The target is a UspA domain-containing protein.

Target sequence: MTVRCELNINGGTRRILLVAKEEETVEHVALRLAAAALFFDREPALEVGPTHPAVVDIGFYPDLLVTDEAGGVSIWIECGTVATNKLTKVARRLRAARLVVLKESPEDGRRFREVIKKEIPKGDKIEVWAWPKDEFAKWTGALRESSHIFGEASGRSLNLVLNEVPFDVHLIPC

Starting minibinder sequence: MSIKELFDSLTSEQLQELREYLKSGDFESLRRLLEEHGAEEPMILHFSFFPGKMAAQVRRAMEARQ

Backbone model:
């Protein structure tokens, strides 16, 4: 599966290509697109691998990455399922960075927060953002191989049109 | 094209008309005005789906001209 998307967000224009990795679900690709929109102004790297200079010494890499002016990690973004041992190690090594996990539903978000509370020391710093009920299915259902996004994004909020489908969504902090 | 570029292409009178179309739900006039000024379908849909938010943005653009 391949998604070519033109994003016109907050007055800026960017064209991105999301190629599904082996066994990657449509839902995971849709979360990556949502993250690209949410963090549009921060110009995240979308094709992060183990050799990326900001993460090569960490031993893990995120779904999307925002670097600071010095080339270090500013925001580490995970889409959907992520191992708690990974987040534990990343949180310890990246004390100043934001760690954000996107979840498809409020139930998934709340469940993951409970896991963090049980398993990750000082896990309060980890941000968990959940799509409101039914909105993520609508997002995924609007996705096309050739897609357009027009509108605005700020913080946890999207006010935009994906293709011909409107979204006025505020992701829920869990 | 950005929303700012669209607004910059409009006279103050046209901004007032745009605001009135948004507030009244006159989407045929809205589309016509936007198309005449170079807006493409994604932008026109955004205005049509979010008229209250867009009317507020038009008001702020009108105030900035003062």
């Amino acid at each position: 599966m391949t998604v070519r998307c033109e994003l016109n967000i907050n007055g800026g224009t960017r064209r991105i290509l999301l190629v599904a990795k082996e066994e990657e679900t449509v839902e995971h690709v849709a979360l990556r697109l949502a993250a690209a929109a949410l963090f549009f102004d921060r110009e995240p790297a979308l094709e992060v691998g183990p050799t990326h200079p900001a993460v090569v010494d960490i031993g893990f890499y995120p779904d999307l990455l925002v670097t600071d002016e010095a080339g270090g990690v500013s925001i580490w973004i995970e889409c959907g399922t992520v191992a708690t041992n990974k987040l534990t190690k990343v949180a310890r090594r990246l004390r100043a960075a934001r760690l954000v996990v996107l979840k498809e539903s409020p139930e998934d978000g709340r469940r993951f927060r409970e896991v963090i509370k049980k398993e990750i020391p000082k896990g309060d710093k980890i941000e968990v953002w959940a799509w409101p009920k039914d909105e993520f299915a609508k997002w995924t259902g609007a996705l096309r191989e050739s897609s357009h996004i027009f509108g605005e994004a700020s913080g946890r909020s999207l006010n935009l049109v994906l293709n011909e489908v409107p979204f006025d969504v505020h992701l829920i902090p869990c | 094209m950005s929303i700012k570029e669209l607004f910059d292409s409009l006279t103050s009178e046209q901004l007032q008309e745009l605001r009135e179309y948004l507030k009244s739900g006159d989407f045929e006039s809205l589309r016509r005005l936007l198309e005449e000024h170079g807006a493409e379908e994604p932008m026109i849909l955004h205005f049509s789906f979010f008229p209250g938010k867009m009317a507020a943005q038009v008001r702020r653009a009108m105030e900035a001209r003062q």

Every structure and every effect on binding described here came from computation, not from experiment.

## Design 1: M1V

M1, at the binder's N-terminus, only grazed the target's F150 and was swapped for valine. Computed against the starting design, our first baseline, M1V was flat for binding. Valine made no lasting contact, so the methionine had probably contributed little. The baseline stood.

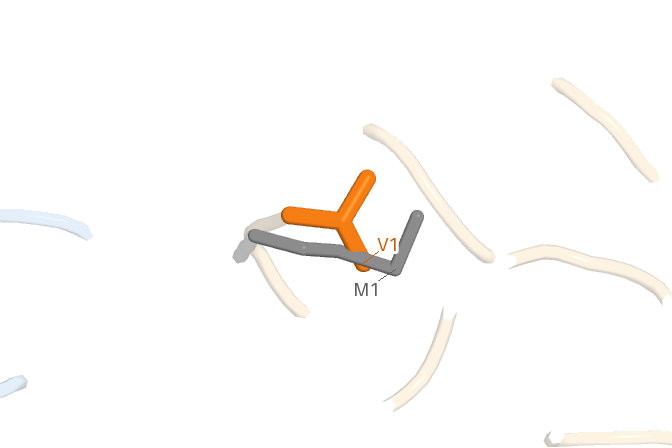
M1V, with the old side chain gray and the new one orange; target residues, blue in these close-ups, are too distant to appear here. The close-ups each come from a single predicted structure, whose polar contacts are dashed; a bond that most other predictions lack is treated as absent in the text.

## Design 2: F50D

The binder's loop residue F50 lay against target N159, L160, P166 and F167. The F50D variant showed sharply reduced predicted binding and was dropped. It could not be placed reliably on the target, probably because a small, charged side chain was a poor match for this largely nonpolar patch.

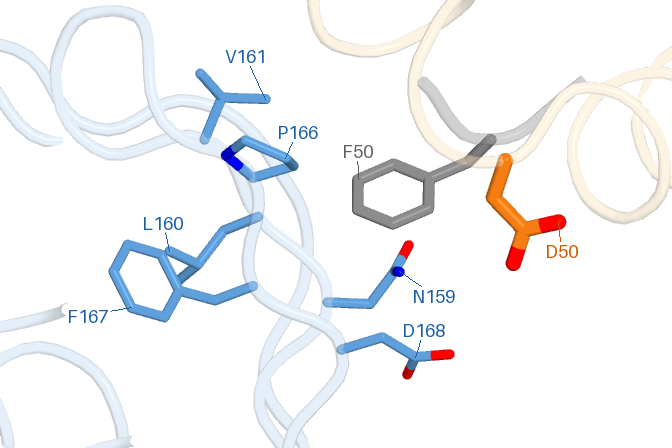
F50D overlaid on the baseline pose, beside target N159, L160, P166 and F167.

## Design 3: F50Y

F50Y added a hydroxyl to the same ring, which rested on target N159, L160, P166 and F167. Its predicted effect was to weaken binding greatly, and F50 stayed. No convincing bound arrangement emerged, suggesting that the site had no room or hydrogen-bond partner for a polar tip.

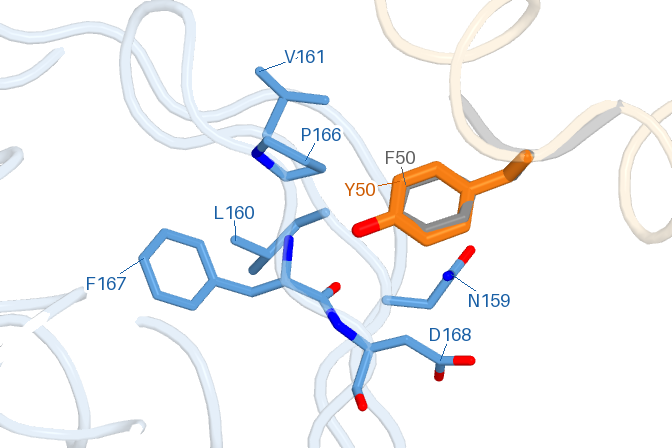
F50Y overlaid on the baseline pose, near target N159, L160, P166 and F167.

## Design 4: P42V

P42, in the binder's fourth helix, touched target F150. In modelled binding, P42V left the binder on par with the baseline and was not kept. Valine reached target H148 and V161 as well as F150, but binder H46 lost a hydrogen bond to target N159, binder F50 left target F167, and binder E40 came near the like-charged target E6. Gains and losses may have cancelled.

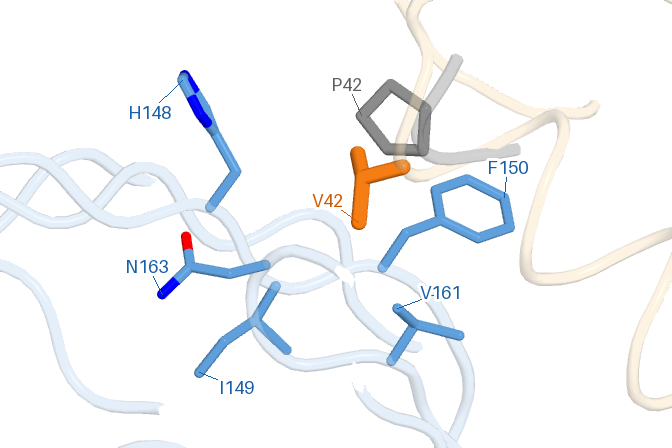
P42V with target H148, F150 and V161.

## Design 5: Q57W

Q57, in the binder's fifth helix, hydrogen-bonded to target E152. Q57W was predicted to preserve affinity, leaving the baseline in place. Tryptophan only brushed E152, and binder F50 lost contact with target F167, so neither original interaction seemed essential.

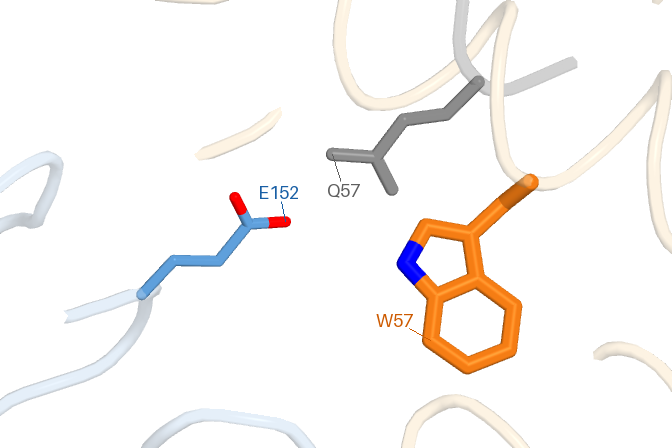
Q57W beside target E152.

## Design 6: H46N

H46, in the binder's fourth helix, nestled against target F150, G151, L160 and V161 and hydrogen-bonded to N159, including its backbone. In the prediction, H46N amounted to a major setback and was discarded. No dependable pose was found. Asparagine can also hydrogen-bond, so the missing ring was the likelier problem.

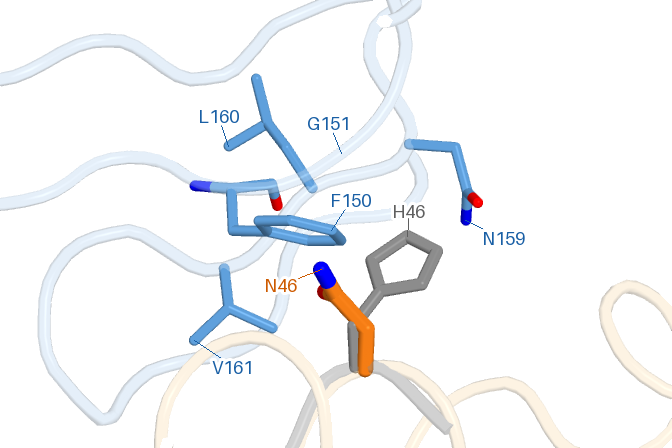
H46N superposed on the baseline pose, among target F150, G151, N159, L160 and V161.

## Design 7: L45Q

L45, also in the binder's fourth helix, leaned on target E164. Compared with the baseline, L45Q was computed to be neutral and was not retained. Glutamine still met E164, although binder H46 slipped off target G151. This position apparently did not require a hydrophobic side chain.

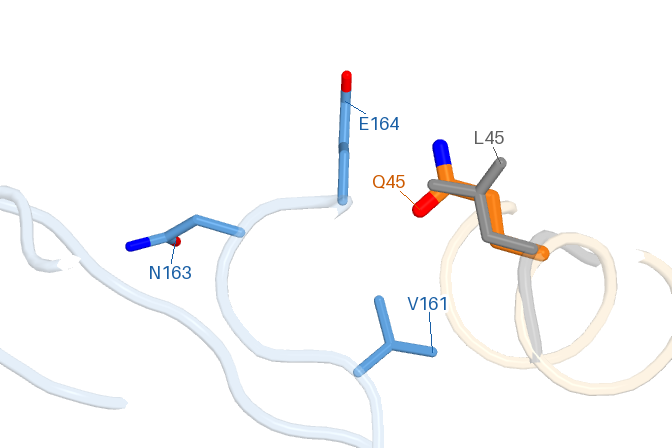
L45Q with target V161, N163 and E164.

## Design 8: F49V

F49, late in the binder's fourth helix, packed against target P166. The F49V variant showed much weaker predicted binding and was set aside. Its placement on the target was uncertain. Aromatic rings pair well with proline, and valine probably gave up that fit while also suiting the helix less well.

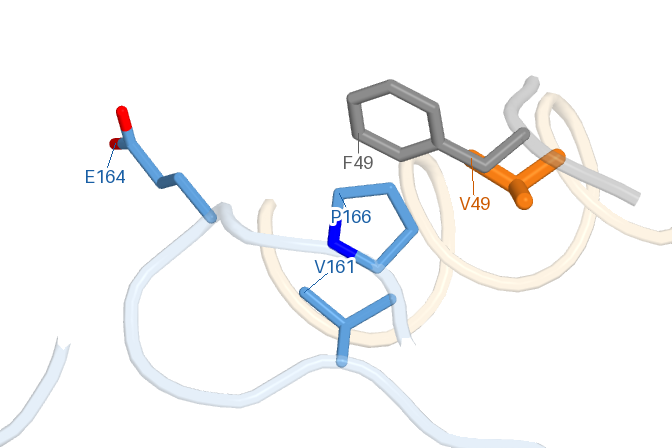
F49V with target V161, E164 and P166.

## Design 9: P51A

P51 began the binder's fifth helix and had no regular partner on the target. P51A did essentially nothing to modelled binding, and proline stayed. Alanine found no partner either, consistent with a position outside the interface.

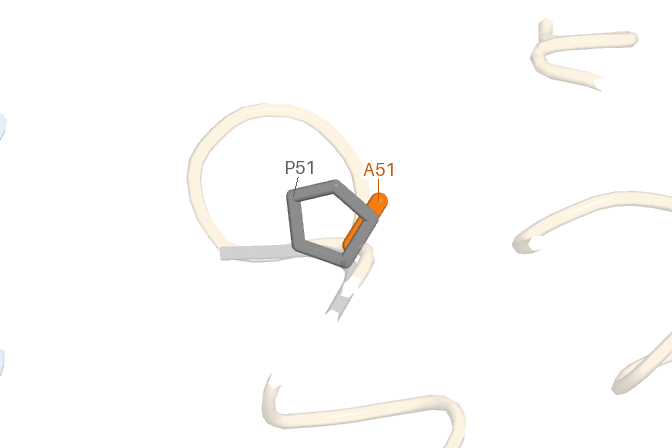
P51A, with no target residue near enough to draw.

## Design 10: H46F

H46F replaced the binder histidine that touched target F150, G151, L160 and V161 and hydrogen-bonded to N159. In predicted binding, the swap made the binder superior, and this design became the baseline.

Phenylalanine gave up the hydrogen bonds but kept the packing and extended it to target E152. Binder F50 shifted from target P166 and F167 to D168, while target E152 gained contact with binder K53 and lost its hydrogen bond to binder Q57. A larger, nonpolar ring probably covered these strands better, particularly at G151, where the absence of a side chain leaves room for a flat group.

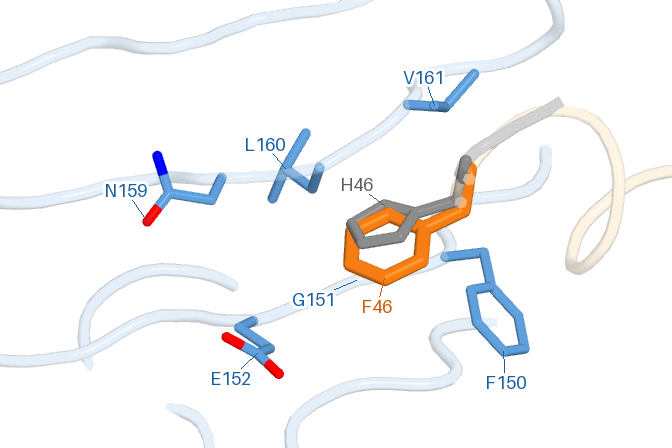
H46F among target F150, G151, E152, N159, L160 and V161.

## Design 11: S2N

S2, in the binder's N-terminal loop, had no persistent target contact. S2N came out as affinity-preserving in the calculation and was not carried forward. Asparagine just reached target G11, apparently too lightly to matter.

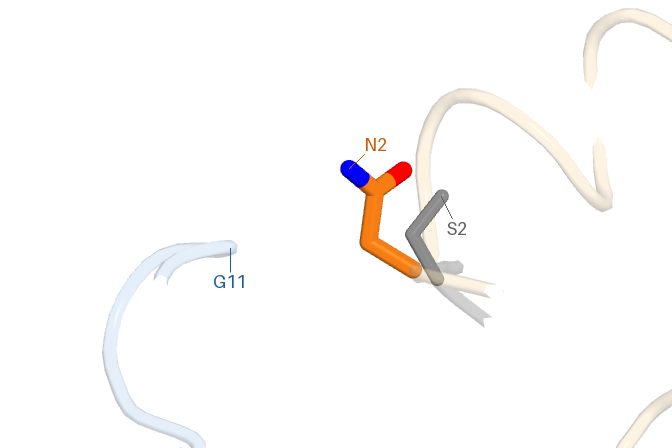
S2N near target G11.

## Design 12: F49S

F49S put serine in place of the binder ring resting on target P166. The predicted result was a setback, so F49 remained. Serine still touched P166, but presumably offered too little nonpolar surface to replace the ring.

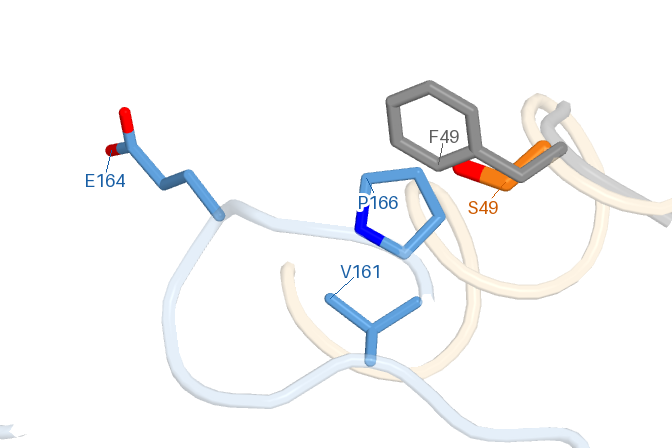
F49S beside target V161, E164 and P166.

## Design 13: R60A

R60, in the binder's fifth helix, did not consistently engage the target. Computed against the baseline, R60A was flat and was left behind. Alanine likewise stayed clear, which may explain the indifference, although binder F50 regained target P166.

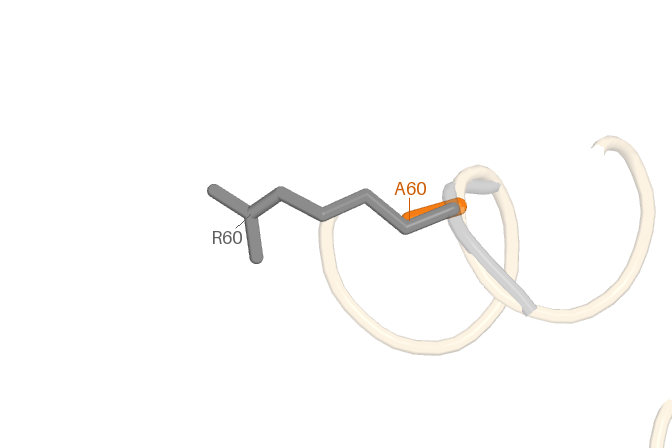
R60A, with no target residue within drawing distance.

## Design 14: M54R

M54, in the binder's fifth helix, also lacked a steady target partner. The M54R variant showed improved predicted binding and became the baseline, with H46F retained.

Arginine formed a salt bridge with target E152 and a hydrogen bond to target N159. Binder K53 gave up its packing and salt bridge with E152 and its contact with N159. Meanwhile, binder F46 picked up N159, and binder F50 recovered target P166 and F167. The long, positive side chain probably served these polar residues better than lysine had, and may have helped both rings settle.

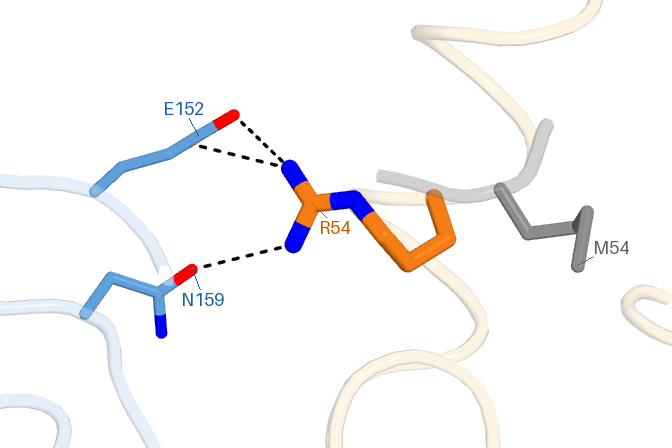
M54R with target E152 and N159.

## Design 15: F49E

F49E introduced an acid where the binder's phenylalanine met target P166. This left the binder inferior to the baseline in modelled binding, and the swap was dropped. Glutamate kept the P166 contact, and binder Q57 regained its hydrogen bond to target E152. As with serine, merely touching the proline seemed no substitute for covering it with a ring.

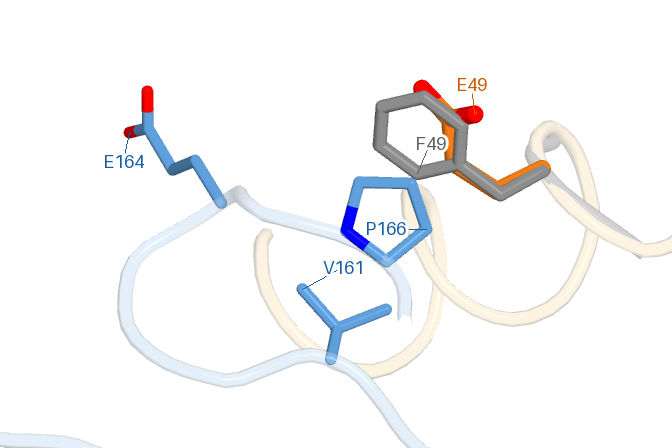
F49E near target V161, E164 and P166.

## Design 16: F46Y

Binder F46 now lay across target F150, G151, E152, N159, L160 and V161. F46Y was predicted to lower affinity and was not adopted. Tyrosine lost the E152 contact but hydrogen-bonded to N159, backbone included, as histidine had. Those bonds may not have repaid the cost of taking the hydroxyl out of water.

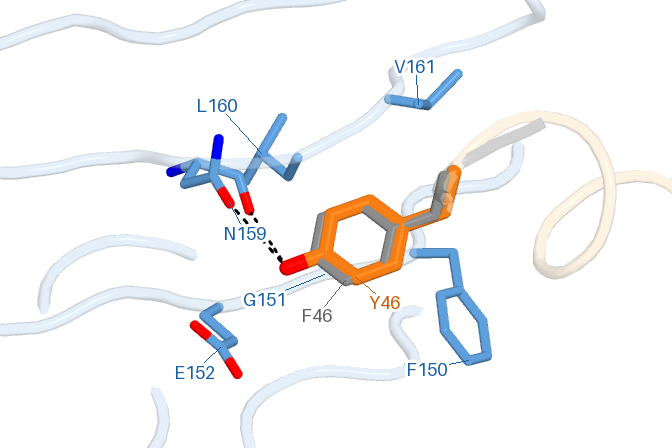
F46Y among target F150, G151, E152, N159, L160 and V161.

## Design 17: F46L

F46L put leucine in place of the binder ring spanning target F150 to E152 and N159 to V161. The computed result was a severe setback, and F46 stayed. The variant had no trustworthy pose. Taken with asparagine, this suggested that the site needed a flat ring, and that hydrophobicity alone was insufficient.

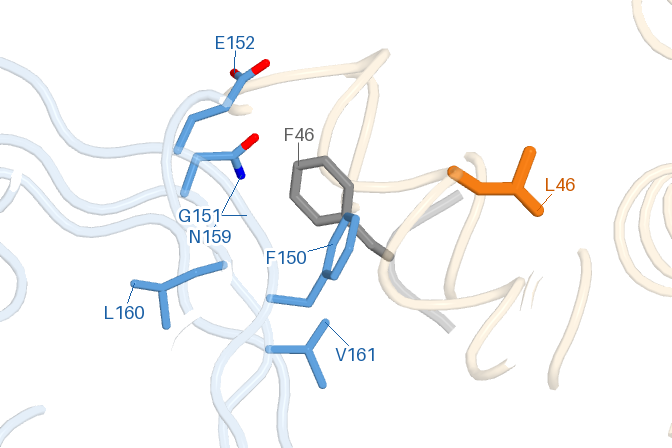
F46L laid onto the baseline pose, with target F150, G151, E152, N159, L160 and V161.

## The final design

The best design was design 14, which carried H46F and M54R. It was predicted to bind far better than the start, with a confidently modelled interface.

Final sequence: MSIKELFDSLTSEQLQELREYLKSGDFESLRRLLEEHGAEEPMILFFSFFPGKRAAQVRRAMEARQ

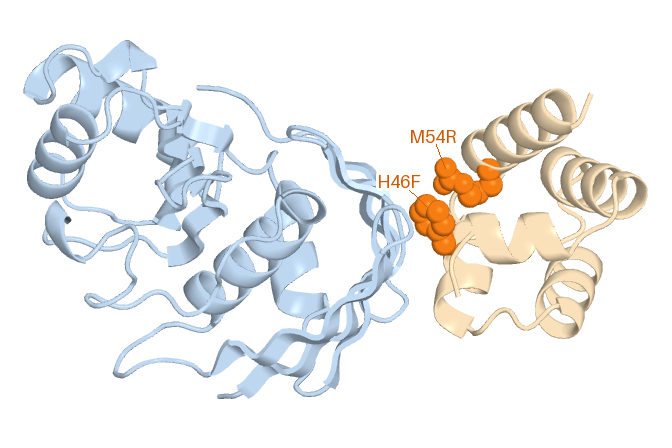
The final complex, with the target pale blue, the binder pale orange, and the side chains from H46F and M54R as orange spheres.

## What this target wants

The predictions favored phenylalanines at binder positions 46, 49 and 50, laid against the target's strands. F46 covered the surface around target G151, F49 rested on target P166, and F50 spanned target N159 and L160 and the stretch from P166 to D168. Beside these rings, the preferred design placed positive charges against the target's acids: R54 paired with E152 and hydrogen-bonded to N159, while K53, never itself swapped, paired with D168.

Binder I3, P42 and M43 surrounded target F150, and binder L45 touched target E164. The single swaps tried at binder positions 1, 2, 42, 45, 51, 57 and 60 made little predicted difference.

The predictions argued against smaller or acidic replacements for the rings, and against tyrosine at 46 or 50. They favored nonpolar aromatic packing at the centre, even at the expense of hydrogen bonds, with complementary charges alongside.